Reading the interface between a minibinder and the copper chaperone PCu(A)C

The target is the copper chaperone PCu(A)C from Flavobacteriaceae, or possibly one domain of it: MTMKKTIATIILWIAFIGVSHAQEGTLFDYQIQKLDSVNYEMQFQLFNTANVQFIEVKFLEQGNELAMNVASLNQKKDGKFYLSCDGDEKMVSPGEMTMNFTHDFGMLQEHSVMVRLLDKDFNLIDSYQKVIEY

The starting design is a minibinder of 64 residues: MSEAERDAQQKELARKALYEMLKHIEGLPDEEIVAFFEKRAEGNPVFKKFLPELLEEMKAERAQ

The predicted pose of the binder on its target:
């Protein structure tokens, strides 16, 4: 890793990301199931909502990105959280959210799902990748 | 699934992601929105692949 003083903030974010990876499950966790040939369901738990604006879910095969889905998490004036995805919004509990995906990937060799939490400026807060067994 | 069908699905997903994120920055001028998404496309190969095309569609739609 090459460092310059002018990128100290970027370096801090990279170091924070690395620490978060080593402390799996400290900010969020998820479980994902394939329901049928094209439908996937993810149960997602966010342990700390601070600064989280976007939840990015990437499907990968052998490191190659197949699909990327983005949802936004908004806390409204009633104090409740709402998850927005693909034009639909629903009230959610950040500690127990369900996300559904429809993707026809065909036969996969080795695949994984990466979840990235992003703030309102699209800066990475935390990320975690799991290999998926079907 | 054919390569063309996969491309169409990926483009549609990238479009949905762009518009979901756009809701939070739509008050900015077009050139700032473009720069913002171009920076965010780093590390997101599928998004980066379709972004030029999607940004042109976005700018055309916003001009109406």

The site is a surface of target strands and adjoining loops. It offers the hydrophobic side chains of F54, M68, V70 and F122, the hydroxyls of S72 and S84, and charged groups that include E56, K58, E65, D86 and R116. The binder meets it with three helices.

All structures here are models, and it is computation, with no measurement, that says whether a substitution strengthens binding, weakens it or leaves it alone. Each mutant carries one substitution in the binder and is compared with the template, the best design so far, which is initially the starting design.

Problem: What does P45S do at the beginning of helix 3?

Solution: It is predicted to be tolerated, with binding about the same. The proline rests against target E65, whereas the serine hydrogen-bonds to that residue through both backbone and side chain. New polar contacts need not bring a net gain, perhaps because the groups involved must first give up water. The template keeps P45.

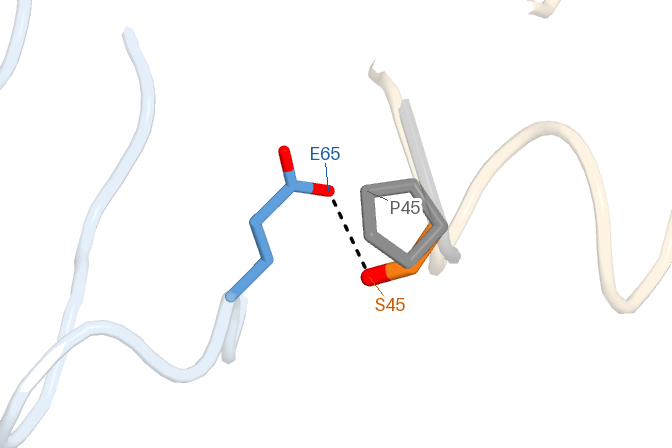
P45S beside target E65, with the old side chain in gray, the new one in orange and the target's residues in blue. Here and below, any dashes link polar atoms that lie close in one sampled model; the text goes by what most predictions agree on, which may be fewer bonds.

Problem: How does the charge reversal K16E fare in helix 1?

Solution: Predicted affinity is lower. K16 lies against target D86 and forms a salt bridge with it. The mutant cannot be placed on the target with confidence, so its contacts are unknown, but a glutamate here would probably turn attraction into repulsion. K16 stays.

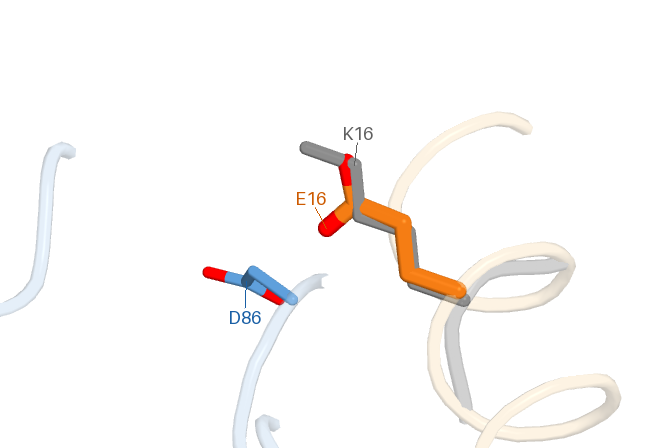
K16E shown with target D86.

Problem: What about the opposite reversal, E20R, a turn further along the helix?

Solution: This mutant comes out far behind in the prediction. E20 fits against target V70, A71, S72 and S84, hydrogen-bonding to the serines. No reliable arrangement emerges for arginine, which is longer and donates hydrogen bonds where a carboxylate accepts them. Either difference could spoil the fit, and the template is unchanged.

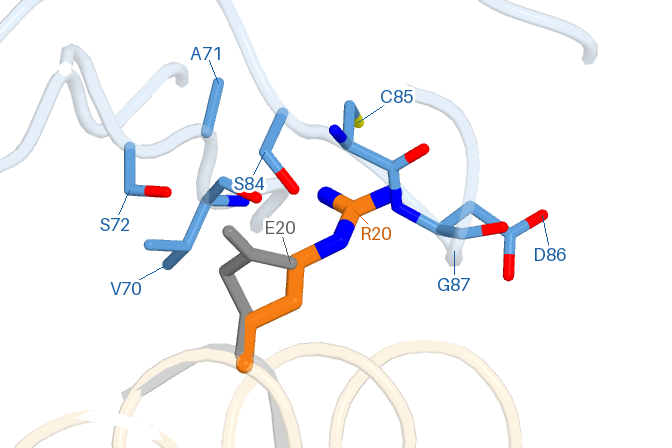
E20R laid onto the template's pose, among target V70, A71, S72, S84 and D86.

Problem: Can an aliphatic side chain replace a ring in helix 1, as in H24I?

Solution: The substitution is predicted to be severely damaging. H24 leans on target Q53 and F54, while the isoleucine mutant has no dependable bound model. A flat ring may suit the neighbouring phenylalanine in a way that a branched side chain cannot, however hydrophobic it is. H24 is retained.

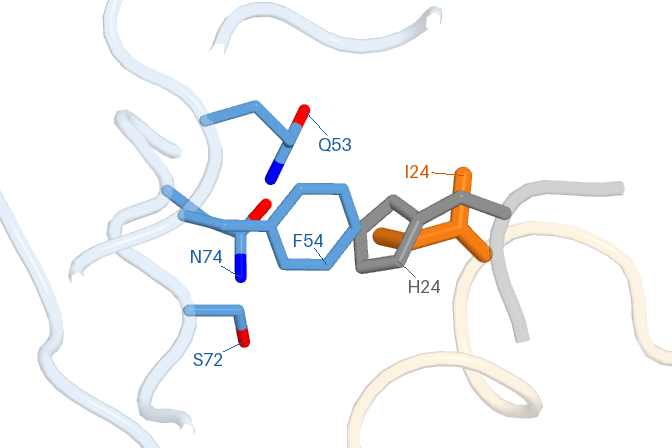
H24I with target Q53, F54, S72 and N74.

Problem: Does a small polar residue serve at position 20, as in E20S?

Solution: The mutant is a much poorer predicted binder. Its position on the target is uncertain, so the explanation rests on what glutamate does. Serine can form hydrogen bonds, but it is probably too short to reach target S72 and S84 or to cover V70 and A71. The template keeps E20.

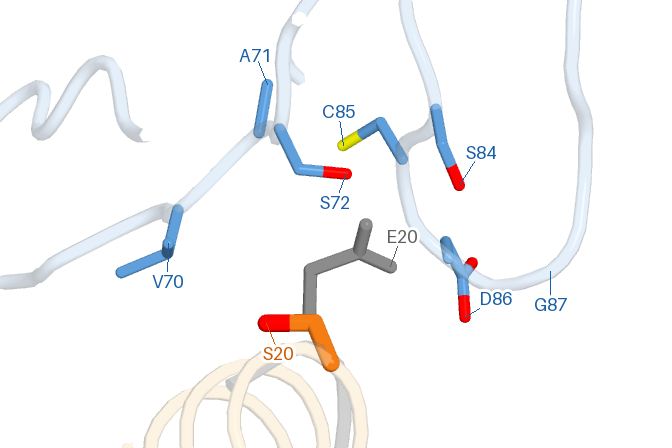
E20S superimposed on the template's pose, near target V70, A71, S72 and S84.

Problem: What follows when Q10K adds a positive charge early in helix 1?

Solution: It is expected to reduce affinity sharply. Q10 hydrogen-bonds to the backbone of target L66, in a strand, and the prediction gives no trustworthy contacts for lysine. An amide is well suited to pairing with exposed backbone, and a flexible, strongly hydrated amine may be a poor substitute. Q10 remains.

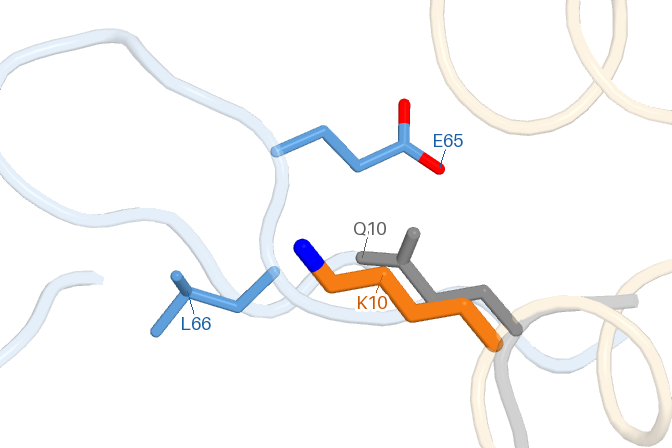
Q10K next to target E65 and L66.

Problem: Suppose position 20 becomes hydrophobic. How does E20V compare?

Solution: Predicted affinity is far lower, and the complex is not confidently modelled. Valine might seem a natural partner for target V70, but its side chain cannot reproduce the glutamate's hydrogen bonds to target S72 and S84. Taken with arginine and serine, it suggests that this position needs both reach and a hydrogen-bond acceptor. The substitution is dropped.

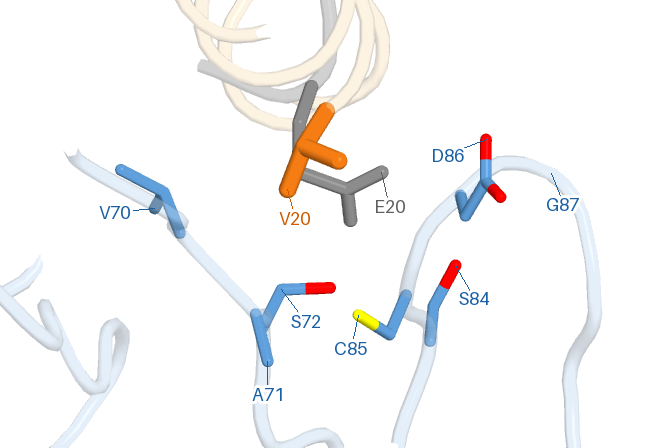
E20V among target V70, A71, S72, S84 and their neighbours.

Problem: What is the effect of K23T, toward the end of helix 1?

Solution: The mutant comes out behind in the prediction. K23 donates a hydrogen bond to target S84. Where threonine would sit is unresolved, though it is probably too short to make that bond, and its branching near the backbone is less favorable in a helix. The lysine is kept.

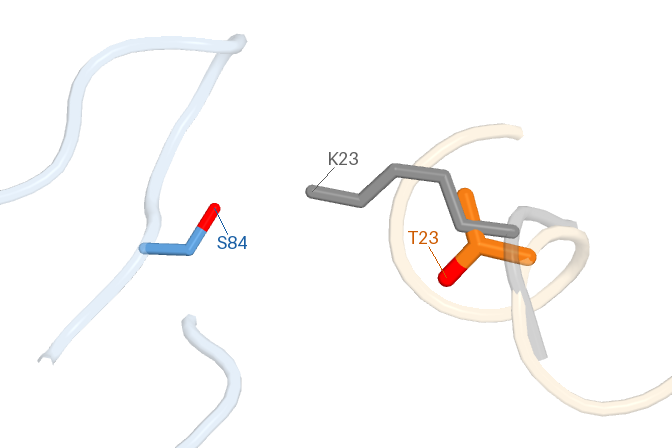
K23T shown with target S84.

Problem: How does helix 1 take the modest enlargement A17T?

Solution: The substitution is predicted to be damaging. The methyl group of A17 sits against target V70, and the mutant yields no convincing bound structure. A plausible reading is that the helix approaches the strand too closely here to accommodate an extra methyl and a hydroxyl. A17 stays in the template.

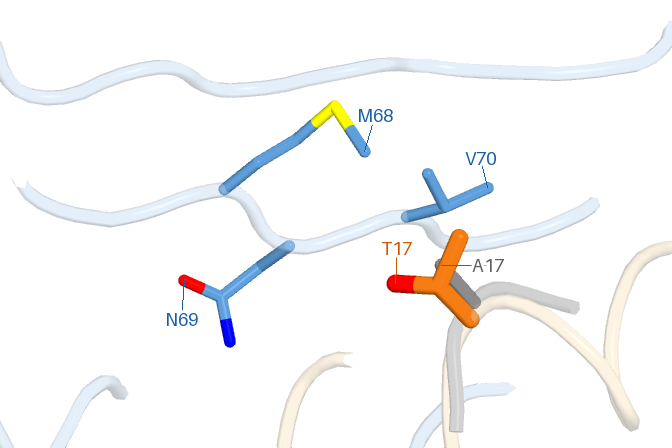
A17T facing target M68, N69 and V70.

Problem: Can an amide stand in for histidine, as in H24N?

Solution: This is a far poorer predicted binder, with no well-defined placement on the target. Asparagine retains some of histidine's hydrogen-bonding ability but lacks the ring that meets target Q53 and F54. Since a polar and a hydrophobic replacement both do badly, shape may matter more here than polarity. The template holds on to H24.

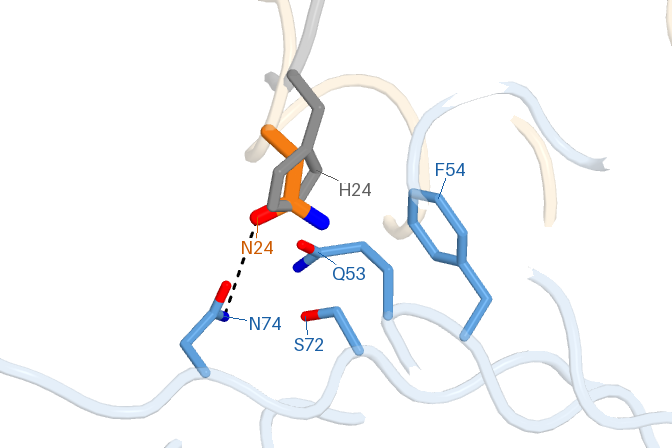
H24N beside target Q53, F54, S72 and N74.

Problem: What happens when M21L exchanges one hydrophobic residue for another in helix 1?

Solution: Affinity is expected to fall steeply. M21 nestles against the rings of target F54 and F122. The leucine mutant's contacts cannot be read with confidence, but its forked side chain may not fit where slender, flexible methionine does. Similar size is no guarantee of similar fit, and M21 is retained.

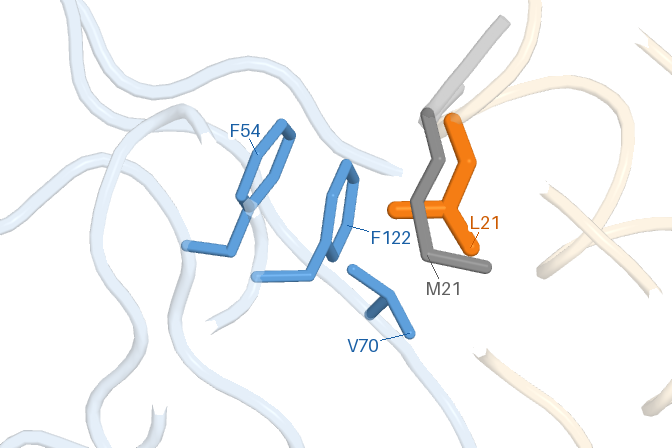
M21L with target F54, V70 and F122.

Problem: How does a large aromatic residue fare in helix 3, with V46W?

Solution: Predicted affinity is lower than the template's. V46 touches target E65, and no secure binding geometry is found for tryptophan. The indole offers more surface, but there may be too little room for it where this helix meets the strand. The valine stays.

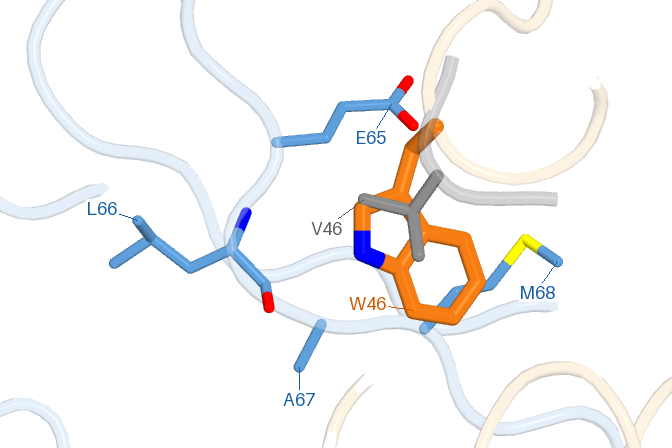
V46W alongside target E65, L66, A67 and M68.

Problem: What does F36M, which trades a ring for a flexible chain, do in helix 2?

Solution: It comes out ahead in the prediction. M36 contacts target D121 and F122, just as F36 does. Elsewhere, binder I25 now reaches target F122 and binder R40 reaches target L118, while binder N44 loses touch with target M68. The more pliable methionine may let its neighbours settle around F122. The F36M mutant becomes the template.

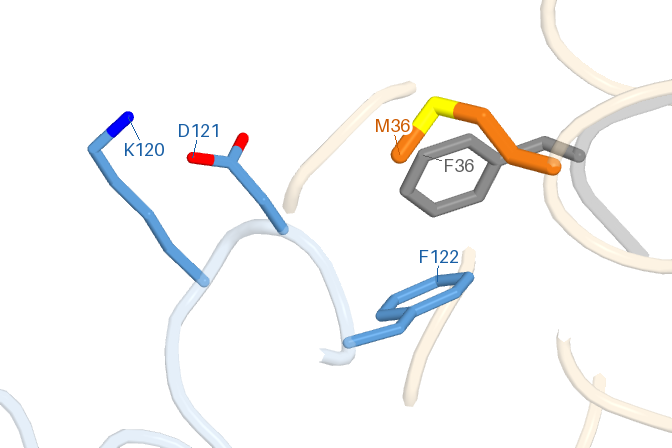
F36M by the target loop residues K120, D121 and F122.

Problem: With M36 in place, what is the result of P45S?

Solution: This time it is predicted to be strongly advantageous. In this template P45 only grazes target E65, whereas S45 hydrogen-bonds to it through backbone and side chain, and the backbone of binder V46 joins in. Binder N44 also switches its hydrogen bond from target K58 to target E56.

The first turn of a helix has free backbone NH groups that suit a carboxylate, and proline lacks such a group. Yet serine bonds to E65 in the earlier P45S mutant too, so the benefit appears to depend on M36, perhaps through a shift in how the binder sits. The template now carries F36M and P45S.

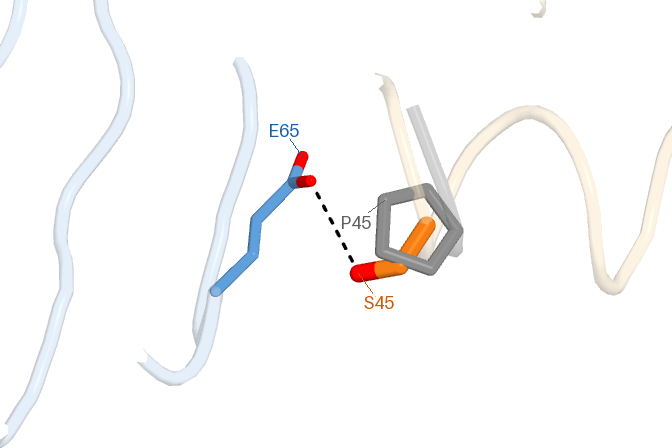
P45S in the design carrying M36, with target E65.

Problem: Does E20S also behave differently in this template?

Solution: No, its predicted affinity is again much lower. E20 still lies across target V70 and A71 and bonds to target S72 and S84, and the serine mutant again lacks a credible bound model. The changes in helices 2 and 3 apparently cannot compensate for losing this anchor in helix 1. E20 is kept.

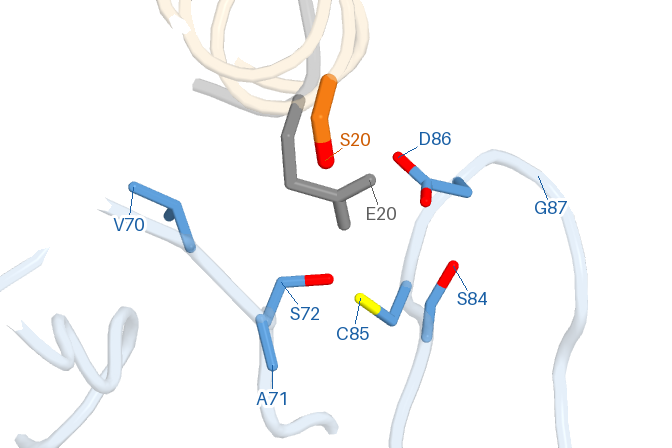
E20S in the design carrying M36 and S45, with target V70, A71, S72 and S84.

Problem: How does a shorter hydrophobic residue do at position 21, with M21V?

Solution: The substitution is expected to reduce affinity greatly. In the current template M21 touches target F54, V70 and F122, while valine keeps the aromatic partners but misses V70. Binder H24, I25 and M36 also lose their contacts with target Q53, F122 and D121, respectively. Together with leucine, this points to a need for a long, unbranched side chain. The template is unchanged.

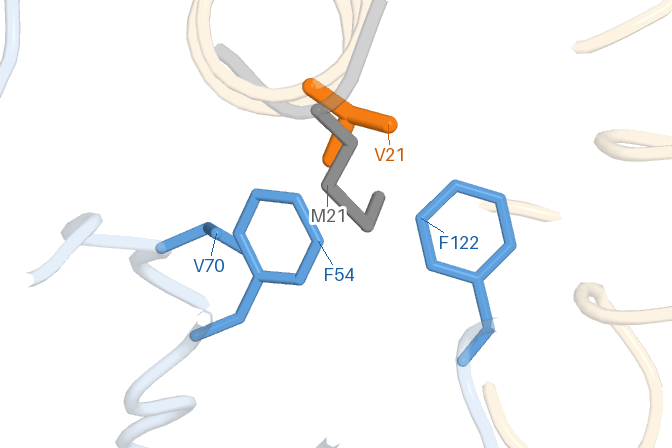
M21V among target F54, V70 and F122.

Problem: What happens when R40V removes a charge from helix 2?

Solution: The mutant is a better predicted binder. R40 forms a salt bridge with target E56 and lies against target L118 and F122, but it also sits near the positive charge of target R116. V40 keeps the F122 contact and makes a backbone hydrogen bond to R116. Binder K39 gains a hydrogen bond to the backbone of target D121 and a contact with F122, and binder N44 meets target K58, although binder V46 loses its backbone bond to target E65.

Relief of charge repulsion and a closer fit plausibly outweigh the lost salt bridge. R40V joins F36M and P45S in the template.

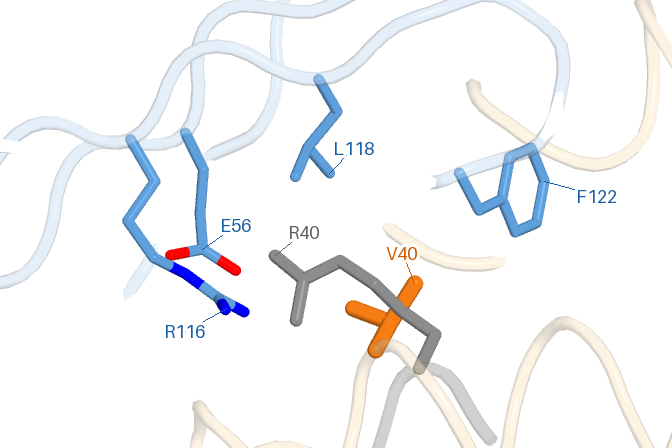
R40V with target E56, R116, L118 and F122.

Problem: And if the neighbouring charge is removed as well, with K39M?

Solution: That mutant falls far behind in the prediction. K39 rests along target F122 and hydrogen-bonds to target N123 and the backbone of target D121. The methionine mutant cannot be reliably positioned. It could presumably supply the hydrophobic contact, but it has no amine for those hydrogen bonds. K39 stays.

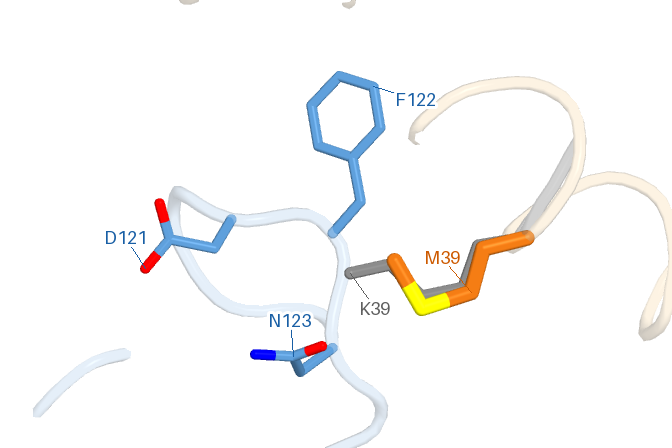
K39M laid onto the template's pose, beside target D121, F122 and N123.

The best design overall carries F36M, R40V and P45S. It is a far better predicted binder than the starting design, and its interface is modelled with confidence.

Its sequence is: MSEAERDAQQKELARKALYEMLKHIEGLPDEEIVAMFEKVAEGNSVFKKFLPELLEEMKAERAQ

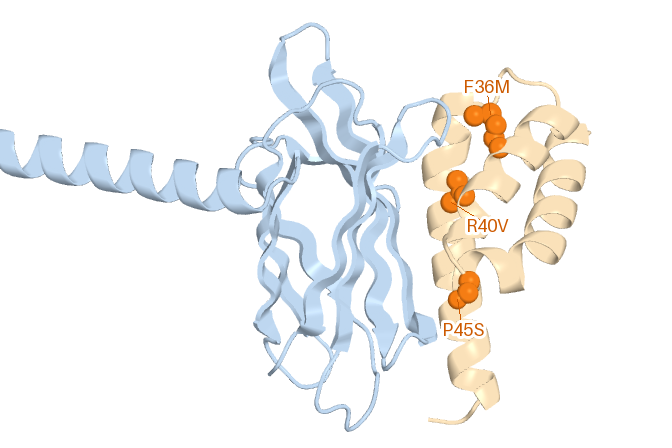
The whole final complex, with the target in pale blue, the binder in pale orange and the side chains from F36M, R40V and P45S as orange spheres.

What, then, does this target want from a binder? Along helix 1, the predictions favor polar side chains matched to their partners: an amide at 10 for the backbone of target L66, a positive charge at 16 for target D86, glutamate at 20 for target S72 and S84, and a long hydrogen-bond donor at 23 for S84. Among these they favor a small residue at 17 against target V70, unbranched methionine at 21 against target F54, V70 and F122, and the histidine ring at 24 beside F54.

In helix 2, they favor flexible methionine at 36, lysine at 39 and a compact, uncharged residue at 40, all gathered around target F122. In helix 3, they favor serine at 45 bonding to target E65, when M36 is also present, and valine over tryptophan at 46.

The predictions argue against placing like charges near target D86 or R116, adding bulk at 17 or 46, and introducing branching at 21. They also disfavor replacing the hydrogen-bonding side chains at 10, 20, 23 and 39, or the ring at 24, with residues that lack the same reach, shape or chemistry.